# Nanobody variants against a helix-turn-helix domain protein

The target is a helix-turn-helix domain protein from Pseudofrankia, and the binder is a nanobody. Residues are numbered sequentially along each chain.

Target sequence: MAANRTSTSVRTPLPHELREERRQAGRTQREVADEMDWSESKIYRIEKGEVGISTTDLKALLSYYRVTDEDRISYLIRMRRAGREAGPPGS

Starting nanobody, the first current lead: EVQLVESGGGLVQTGGSLRLSCTASGSISNILFMGWYRQVPGTQYELVAGITIFSSIHYEDSVKGRFTISRDNAKNTLYLQMNSLKPEDTGMYYCAGLTEDQPGRSWGQGTQVTVSS

Here is the predicted structure of the unmutated complex.
């Protein structure tokens, strides 16, 4: 597949941190899927880093988990943006 | 802007150990995240280990128990102790850092780790 050299994203800790936010909120993946109107497979893949999450969905998810600390929210949004970046230059 | 300089890579036999270092310098603000990435040739970068401003430590499953990340805040230096090395650990290892005032991650130039069988 020739199209993918420029589309390779580089992982951050965000998927793991979202899993931990869900666990700390006491929610199952099924409960999240129901709340967000997602398949259960979607939340699983987000937490594994296999699929990305939009800023809108991230904010909704954090609201559902009752994450209210502005610094924490800002950090997670910033980490989401970093995860869309290509890898190091000249690698 | 932040500059990252790695060192410590090399050639080692299976079962051996290496210690990587990454020193951050330049215009350093709060560092939100620092981590080690490795590149499997022709594929994506894998986050091997990282530490966040909240002191959370993350390891890739395949390195848990063998690799230890640590940070010396006084020296702005991140370390990766790699024990019980295996041939599948071979790759180019990059230090990456995300600061509050940079739009994206800063990357080092990489250091080669080669594990012979």
């Amino acid at each position: 597949m020739a199209a993918n050299r420029t589309s390779t994203s580089v992982r951050t800790p965000l998927p793991h941190e979202l899993r931990e936010e869900r666990r700390q909120a006491g929610r199952t993946q099924r409960e999240v899927a129901d709340e967000m109107d997602w398949s259960e497979s979607k939340i699983y893949r987000i937490e594994k880093g296999e699929v990305g999450i939009s800023t809108t969905d991230l904010k909704a998810l954090l609201s559902y988990y009752r994450v209210t600390d502005e610094d924490r929210i800002s950090y997670l949004i910033r980490m989401r943006r970093a995860g869309r970046e290509a890898g190091p230059p000249g690698s | 802007e932040v500059q990252l300089v790695e060192s410590g890579g090399g050639l080692v036999q299976t079962g051996g150990s290496l210690r990587l270092s990454c020193t951050a310098s330049g215009s350093i603000s709060n560092i939100l995240f620092m981590g080690w990435y490795r590149q499997v040739p022709g594929t994506q970068y894998e986050l091997v280990a990282g530490i966040t401003i909240f002191s959370s430590i993350h390891y890739e499953d395949s390195v848990k128990g063998r690799f230890t990340i640590s940070r010396d805040n006084a020296k702005n230096t991140l370390y990766l102790q790699m024990n019980s090395l295996k041939p599948e650990d071979t790759g180019m290892y990059y230090c990456a850092g995300l600061t509050e005032d940079q739009p994206g991650r800063s990357w080092g130039q990489g250091t080669q780790v080669t594990v012979s069988s």

Every structure, contact and outcome below was computed by a structure prediction model; none was measured in the laboratory.

1. The first variant carried two mutations, L to D at position 32 in CDR1 and R to A at position 105 in CDR3. L32 had packed on the target's Y75 and R78. R105 had hydrogen-bonded through its side chain to the target backbone at V10, R11 and A82, and had also packed on V10 and A82. The pair was predicted to be tolerated, with no real change, so the current lead stayed. D32 kept Y75 and formed a salt bridge with R78, while A105 had no steady contact. The new charge pairing may have offset the loss of the arginine, but the two effects cannot be separated here.

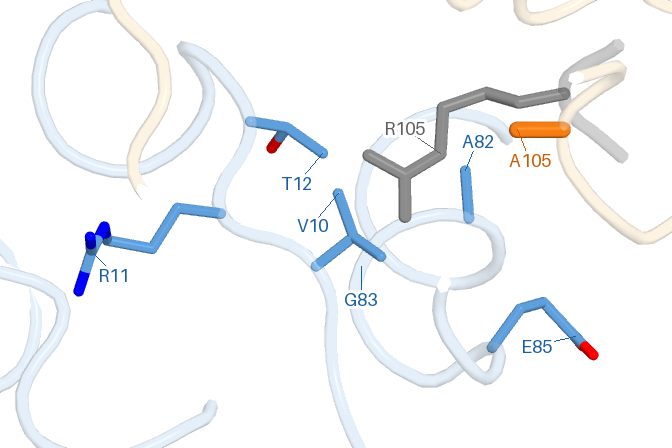
R to A at position 105, with the old side chain in gray, the new one in orange and target residues V10, R11, T12, A82, G83 and E85 in blue. Dashes in these pictures mark polar contacts in a single prediction; the discussion ignores those that don't recur across predictions.

2. Next came P to E at position 103 in CDR3. The proline had sat at the edge of the interface, only grazing the target's R78 and E85. This mutation was also predicted to be tolerated, and the lead was unchanged. E103 touched the same two residues just as lightly. With one positive and one negative neighbor, the new charge probably had little net effect.

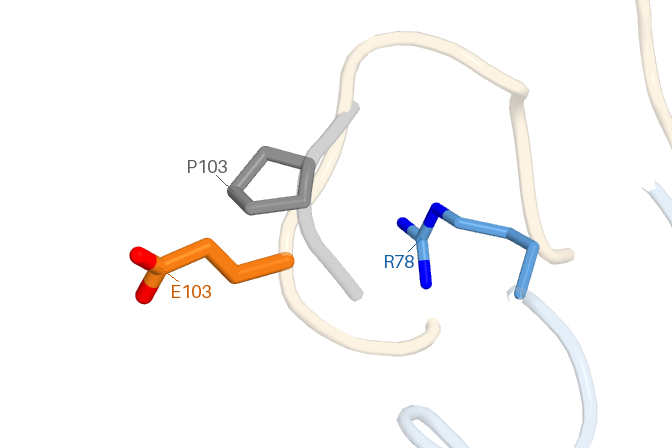
P to E at position 103, near target residue R78.

3. Position 32 was then tested alone, with L to F. In the lead, this CDR1 leucine packed on the target's Y75 and R78. The mutation was predicted to be damaging, and the lead was retained. The model did not settle on a reliable placement for the variant, so its contacts cannot be read. The larger aromatic ring may simply not have fitted where leucine did.

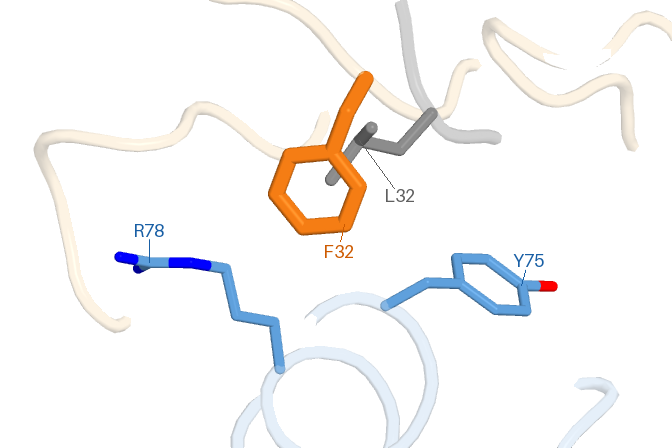
L to F at position 32, near target residues Y75 and R78.

4. At position 104 in CDR3, G was changed to F. The glycine, having no side chain, made only slight contact with the target's E85. The variant was predicted to bind less well and was dropped. Again the model gave no trustworthy pose. One possibility is that a bulky, nonpolar ring was poorly suited to a spot beside a charged glutamate.

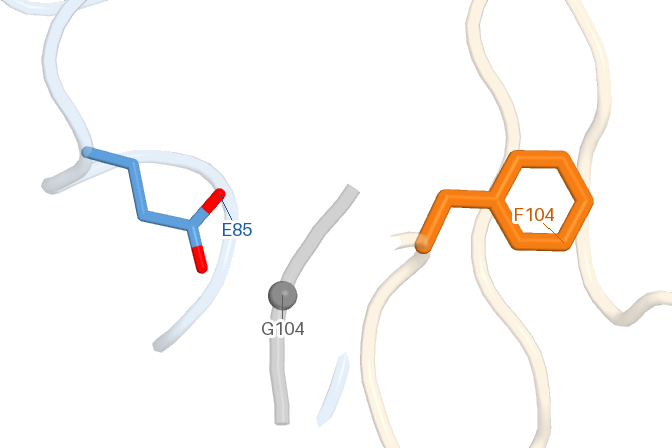
G to F at position 104, with the variant laid onto the earlier design's pose, near target residue E85.

5. The next variant had E to V at position 100 in CDR3. E100 touched the target through its backbone, which hydrogen-bonded to R78. The mutation was predicted to be neutral, leaving the lead in place. V100 kept that backbone bond, which does not depend on the side chain. Nearby, Y37 and Y45 lost their packing on the target's V10, while Y45 gained packing on R11.

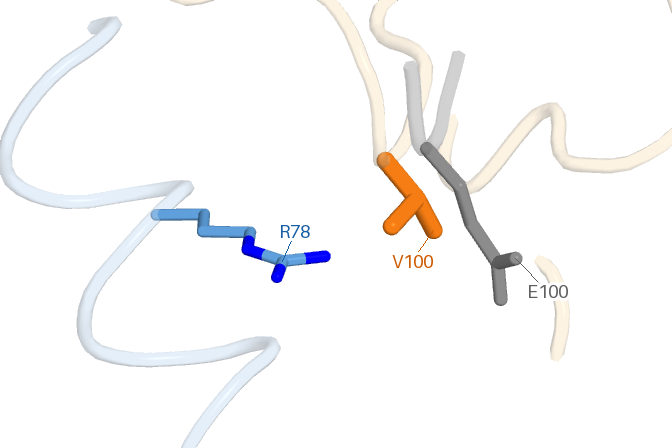
E to V at position 100, near target residue R78.

6. In CDR2, T was changed to N at position 52. The threonine had packed on the target's Y75. This variant was predicted to strengthen binding and became the current lead. N52 still packed on Y75 and added a hydrogen bond to the target's E17, a reasonable partner for a polar amide. The whole pose also shifted, however, and E100 now formed a salt bridge with R78, so the new bond may not be the full explanation.

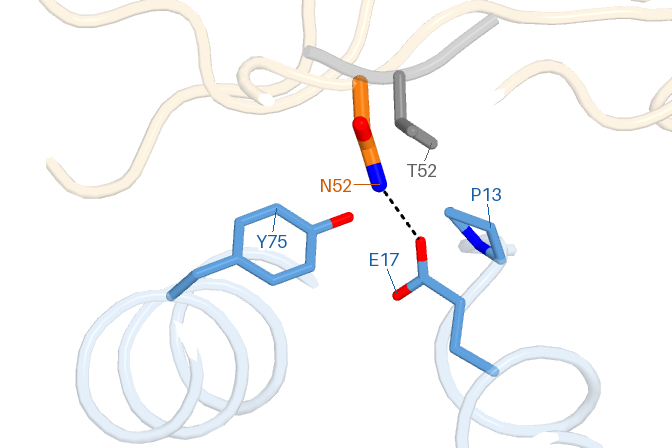
T to N at position 52, near target residues P13, E17 and Y75.

7. Position 100 was revisited in this new lead, with E to I. The glutamate now packed on the target's R78 and R81 and formed salt bridges with both. Even so, its replacement was predicted to be advantageous, and I100 was carried forward. The isoleucine made no steady contact with the target. The pose shifted again: N52 gained a hydrogen bond to Y75, L47 packed on T12, and H58 packed on P13. The contacts at position 100 itself do not explain the gain; the changes elsewhere may have contributed.

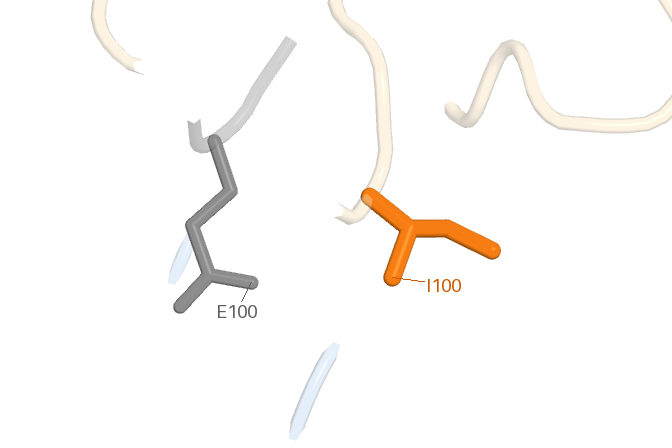
E to I at position 100, with the old binder laid onto the new pose; no target residue is close enough to be drawn.

8. Position 104 also came up again, this time with G to R. In the current lead, the glycine's backbone hydrogen-bonded to the target's R78 and E85. The mutation was predicted to improve binding, and the variant became the current lead. R104 gave up those backbone bonds but packed on E85, while the backbone of neighboring P103 picked up a bond to R78. A likely reason is that a long side chain could cover E85 in a way glycine could not.

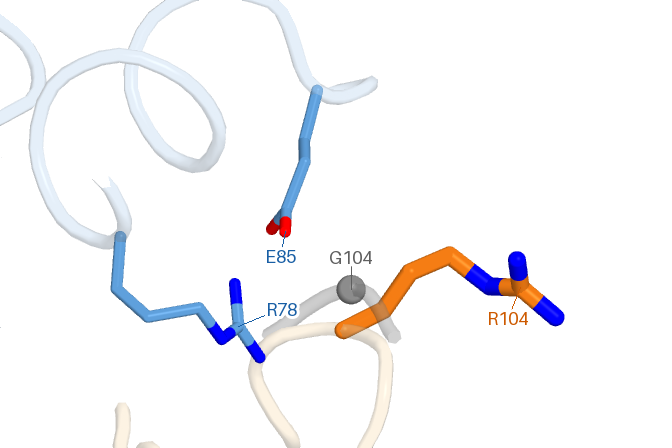
G to R at position 104, near target residues R78 and E85.

9. The new arginine was then replaced, R to Y at position 104. It had been packing on the target's E85. The variant was predicted to be about equal to the lead, which was kept. Y104 also packed on E85, although Y45 lost its packing on R11. Packing against E85 therefore seems to matter more here than a positive charge.

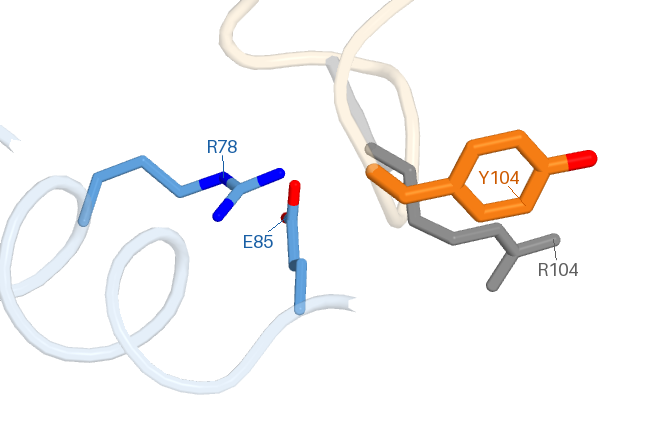
R to Y at position 104, near target residues R78 and E85.

10. At the start of CDR3, L was changed to W at position 98. The leucine had packed on the target's R78. The mutation was predicted to be severely damaging and was rejected. W98 actually gained contacts, packing on T12, P13, M79 and A82 and hydrogen-bonding to E85. Meanwhile, H58 lost its packing on P13, and R105 lost its packing on A82. The larger side chain probably crowded its neighbors.

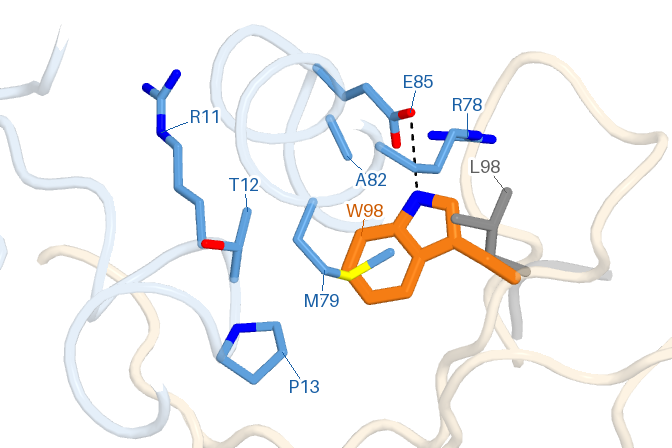
L to W at position 98, near target residues R11, T12, P13, R78, M79, A82 and E85.

11. In CDR2, F was changed to W at position 54. The phenylalanine had packed on the target's R72 and Y75. The outcome was predicted to be level with the lead, which remained in place. W54 kept both contacts and added D71, but H58 lost its packing on P13. One flat aromatic side chain had replaced another, which may be why little changed.

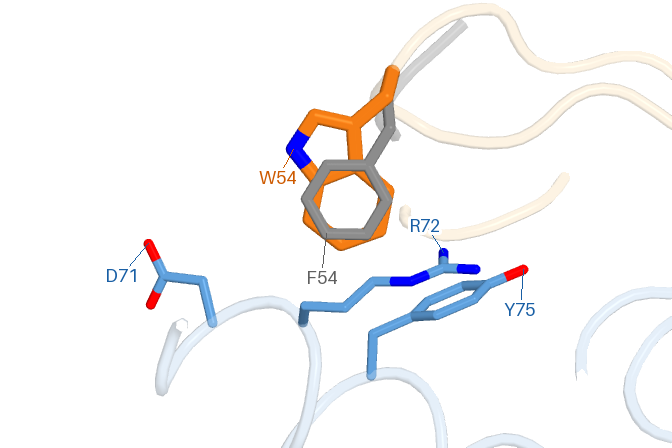
F to W at position 54, near target residues D71, R72 and Y75.

12. Position 105 was next, with R to L. In the current lead, the R105 side chain hydrogen-bonded to the target backbone at R11 and A82, packed on A82 and formed a salt bridge with E85; its own backbone also bonded to E85. The mutation was predicted to weaken binding, so the arginine stayed. L105 kept the packing and the backbone bond. What it lost was the polar and charged contacts, which a nonpolar side chain cannot make.

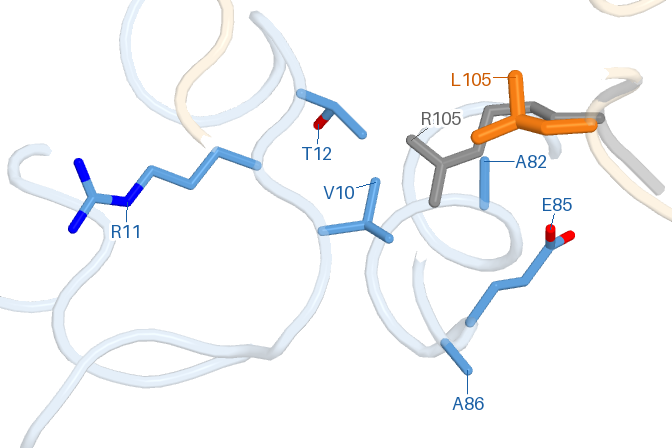
R to L at position 105, near target residues V10, R11, T12, A82, E85 and A86.

13. The same arginine was then changed to Q. The contacts at stake were those just described. This variant was predicted to be strongly damaging and was not carried forward. Only the backbone bond to the target's E85 remained at position 105. Glutamine is polar but uncharged, so it could not replace the salt bridge, and its side chain did not recover the other hydrogen bonds.

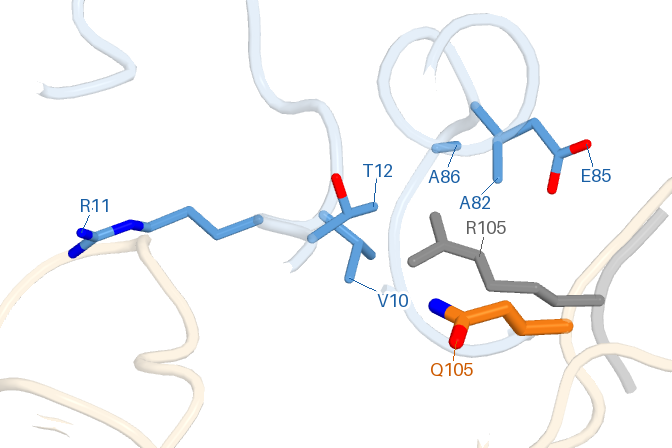
R to Q at position 105, near target residues V10, R11, T12, A82, E85 and A86.

14. The following variant had R to D at position 105, again in the same lead. It, too, was predicted to be highly damaging, and the lead stood. D105 only brushed the target's R11, losing every earlier contact with A82 and E85. The aspartate is short and negatively charged, so it was probably repelled by E85.

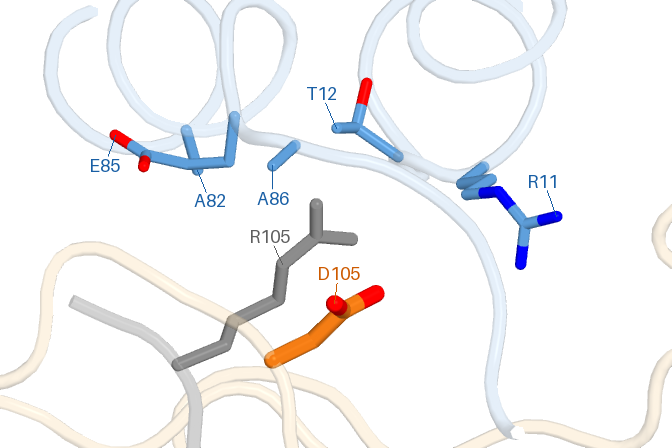
R to D at position 105, near target residues R11, T12, A82, E85 and A86.

15. Two CDR3 mutations were then combined, L to Y at position 98 and R to K at position 104. L98 had packed on the target's R78, and R104 on E85. The pair was predicted to be damaging, and neither mutation was kept. Y98 packed on M79 and A82 instead, and K104 made only slight contact with E85. As with tryptophan at position 98, H58 lost P13 and R105 lost A82. Crowding by the larger ring is plausible, but the two mutations were not tested apart.

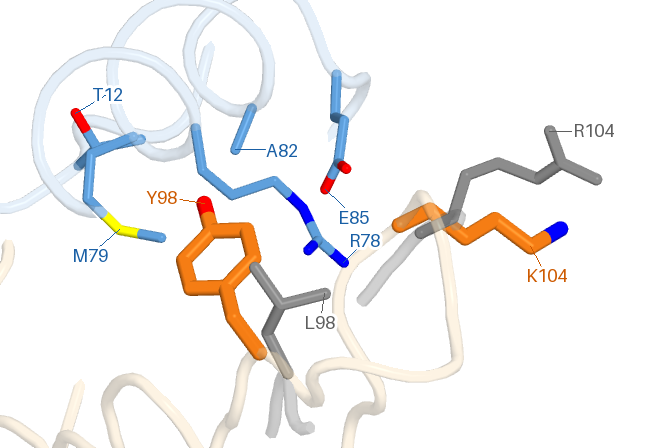
L to Y at position 98 and R to K at position 104, near target residues T12, R78, M79, A82 and E85.

16. Another pair joined H to F at position 58, at the end of CDR2, with P to E at position 103. H58 had packed on the target's P13 and H16, and the P103 backbone had hydrogen-bonded to R78. Together the mutations were predicted to be advantageous, and the variant became the current lead. F58 packed on the same two residues, while E103 only skimmed R78 and E85. Elsewhere, Q44 gained a side-chain hydrogen bond to the backbone of S7, and Y37 and Y45 packed on V10. Phenylalanine suits a nonpolar neighbor such as P13, but the gain cannot be assigned to either mutation alone.

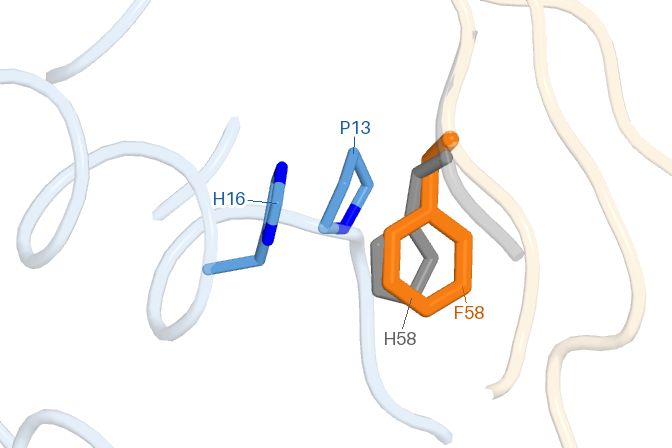
H to F at position 58, near target residues P13 and H16.

17. In this lead, R was changed to W at position 105. The arginine's side chain hydrogen-bonded to the target backbone at V10, R11 and A82, packed on V10 and formed a salt bridge with E85. The mutation was predicted to be damaging, and the lead was kept. W105 packed on A82 and E85 and retained a hydrogen bond to the A82 backbone. Its uncharged ring could not form the salt bridge, and this was probably part of the cost.

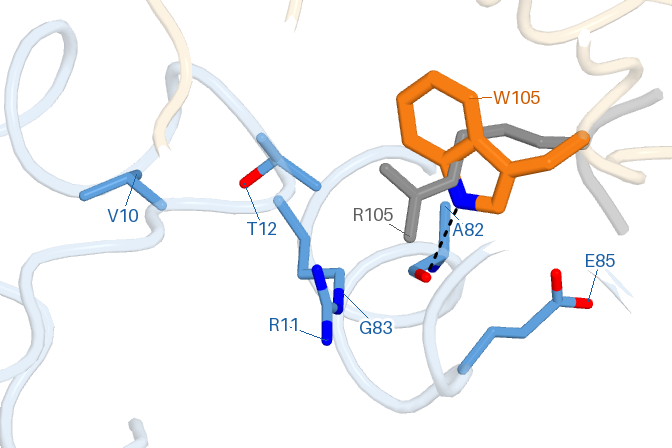
R to W at position 105, near target residues V10, R11, T12, A82, G83 and E85.

The overall best design was therefore the lead from variant 16, which carried T52N, E100I, P103E, G104R and H58F. It was predicted to bind far better than the starting nanobody.

Final sequence: EVQLVESGGGLVQTGGSLRLSCTASGSISNILFMGWYRQVPGTQYELVAGINIFSSIFYEDSVKGRFTISRDNAKNTLYLQMNSLKPEDTGMYYCAGLTIDQERRSWGQGTQVTVSS

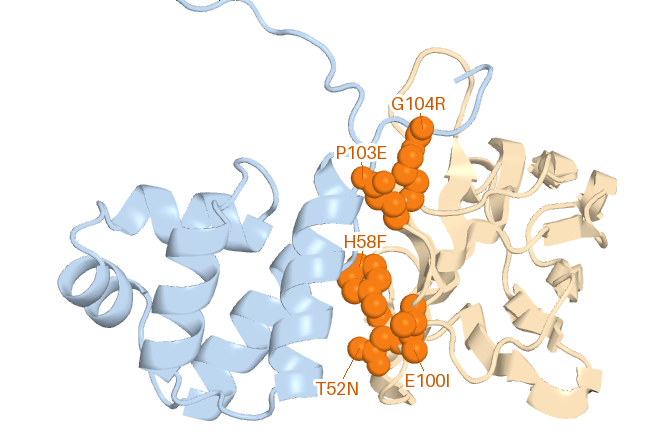
The whole final complex, with the target in pale blue, the binder in pale orange and the side chains that differ from the start shown as orange spheres.

**What this target wants from a binder**

The predictions favor a long, positively charged side chain at position 105, reaching the backbone of the target's V10, R11 and A82 and pairing with E85. Leucine, glutamine, aspartate and tryptophan all fared worse there; alanine was tolerated only in the starting design, alongside L32D. Position 104 favors a side chain that packs on E85, with arginine and tyrosine about equal, while phenylalanine failed in the starting design. Position 52 favors a polar asparagine near E17 and Y75, and position 54 a large aromatic side chain against R72 and Y75.

At position 58, an aromatic side chain packs on P13 and H16, though the benefit of phenylalanine was seen only together with P103E. Position 100 tolerated valine and improved with isoleucine, so a charge there is not needed, even near R78. Leucine remains the safest choice at position 98, since tryptophan was predicted to be severely damaging and tyrosine did poorly in a pair. Leucine is also favored over phenylalanine at position 32. Above all, the predictions advise against giving up the arginine at 105 or enlarging the side chain at 98: extra contacts did not make up for disturbed neighbors.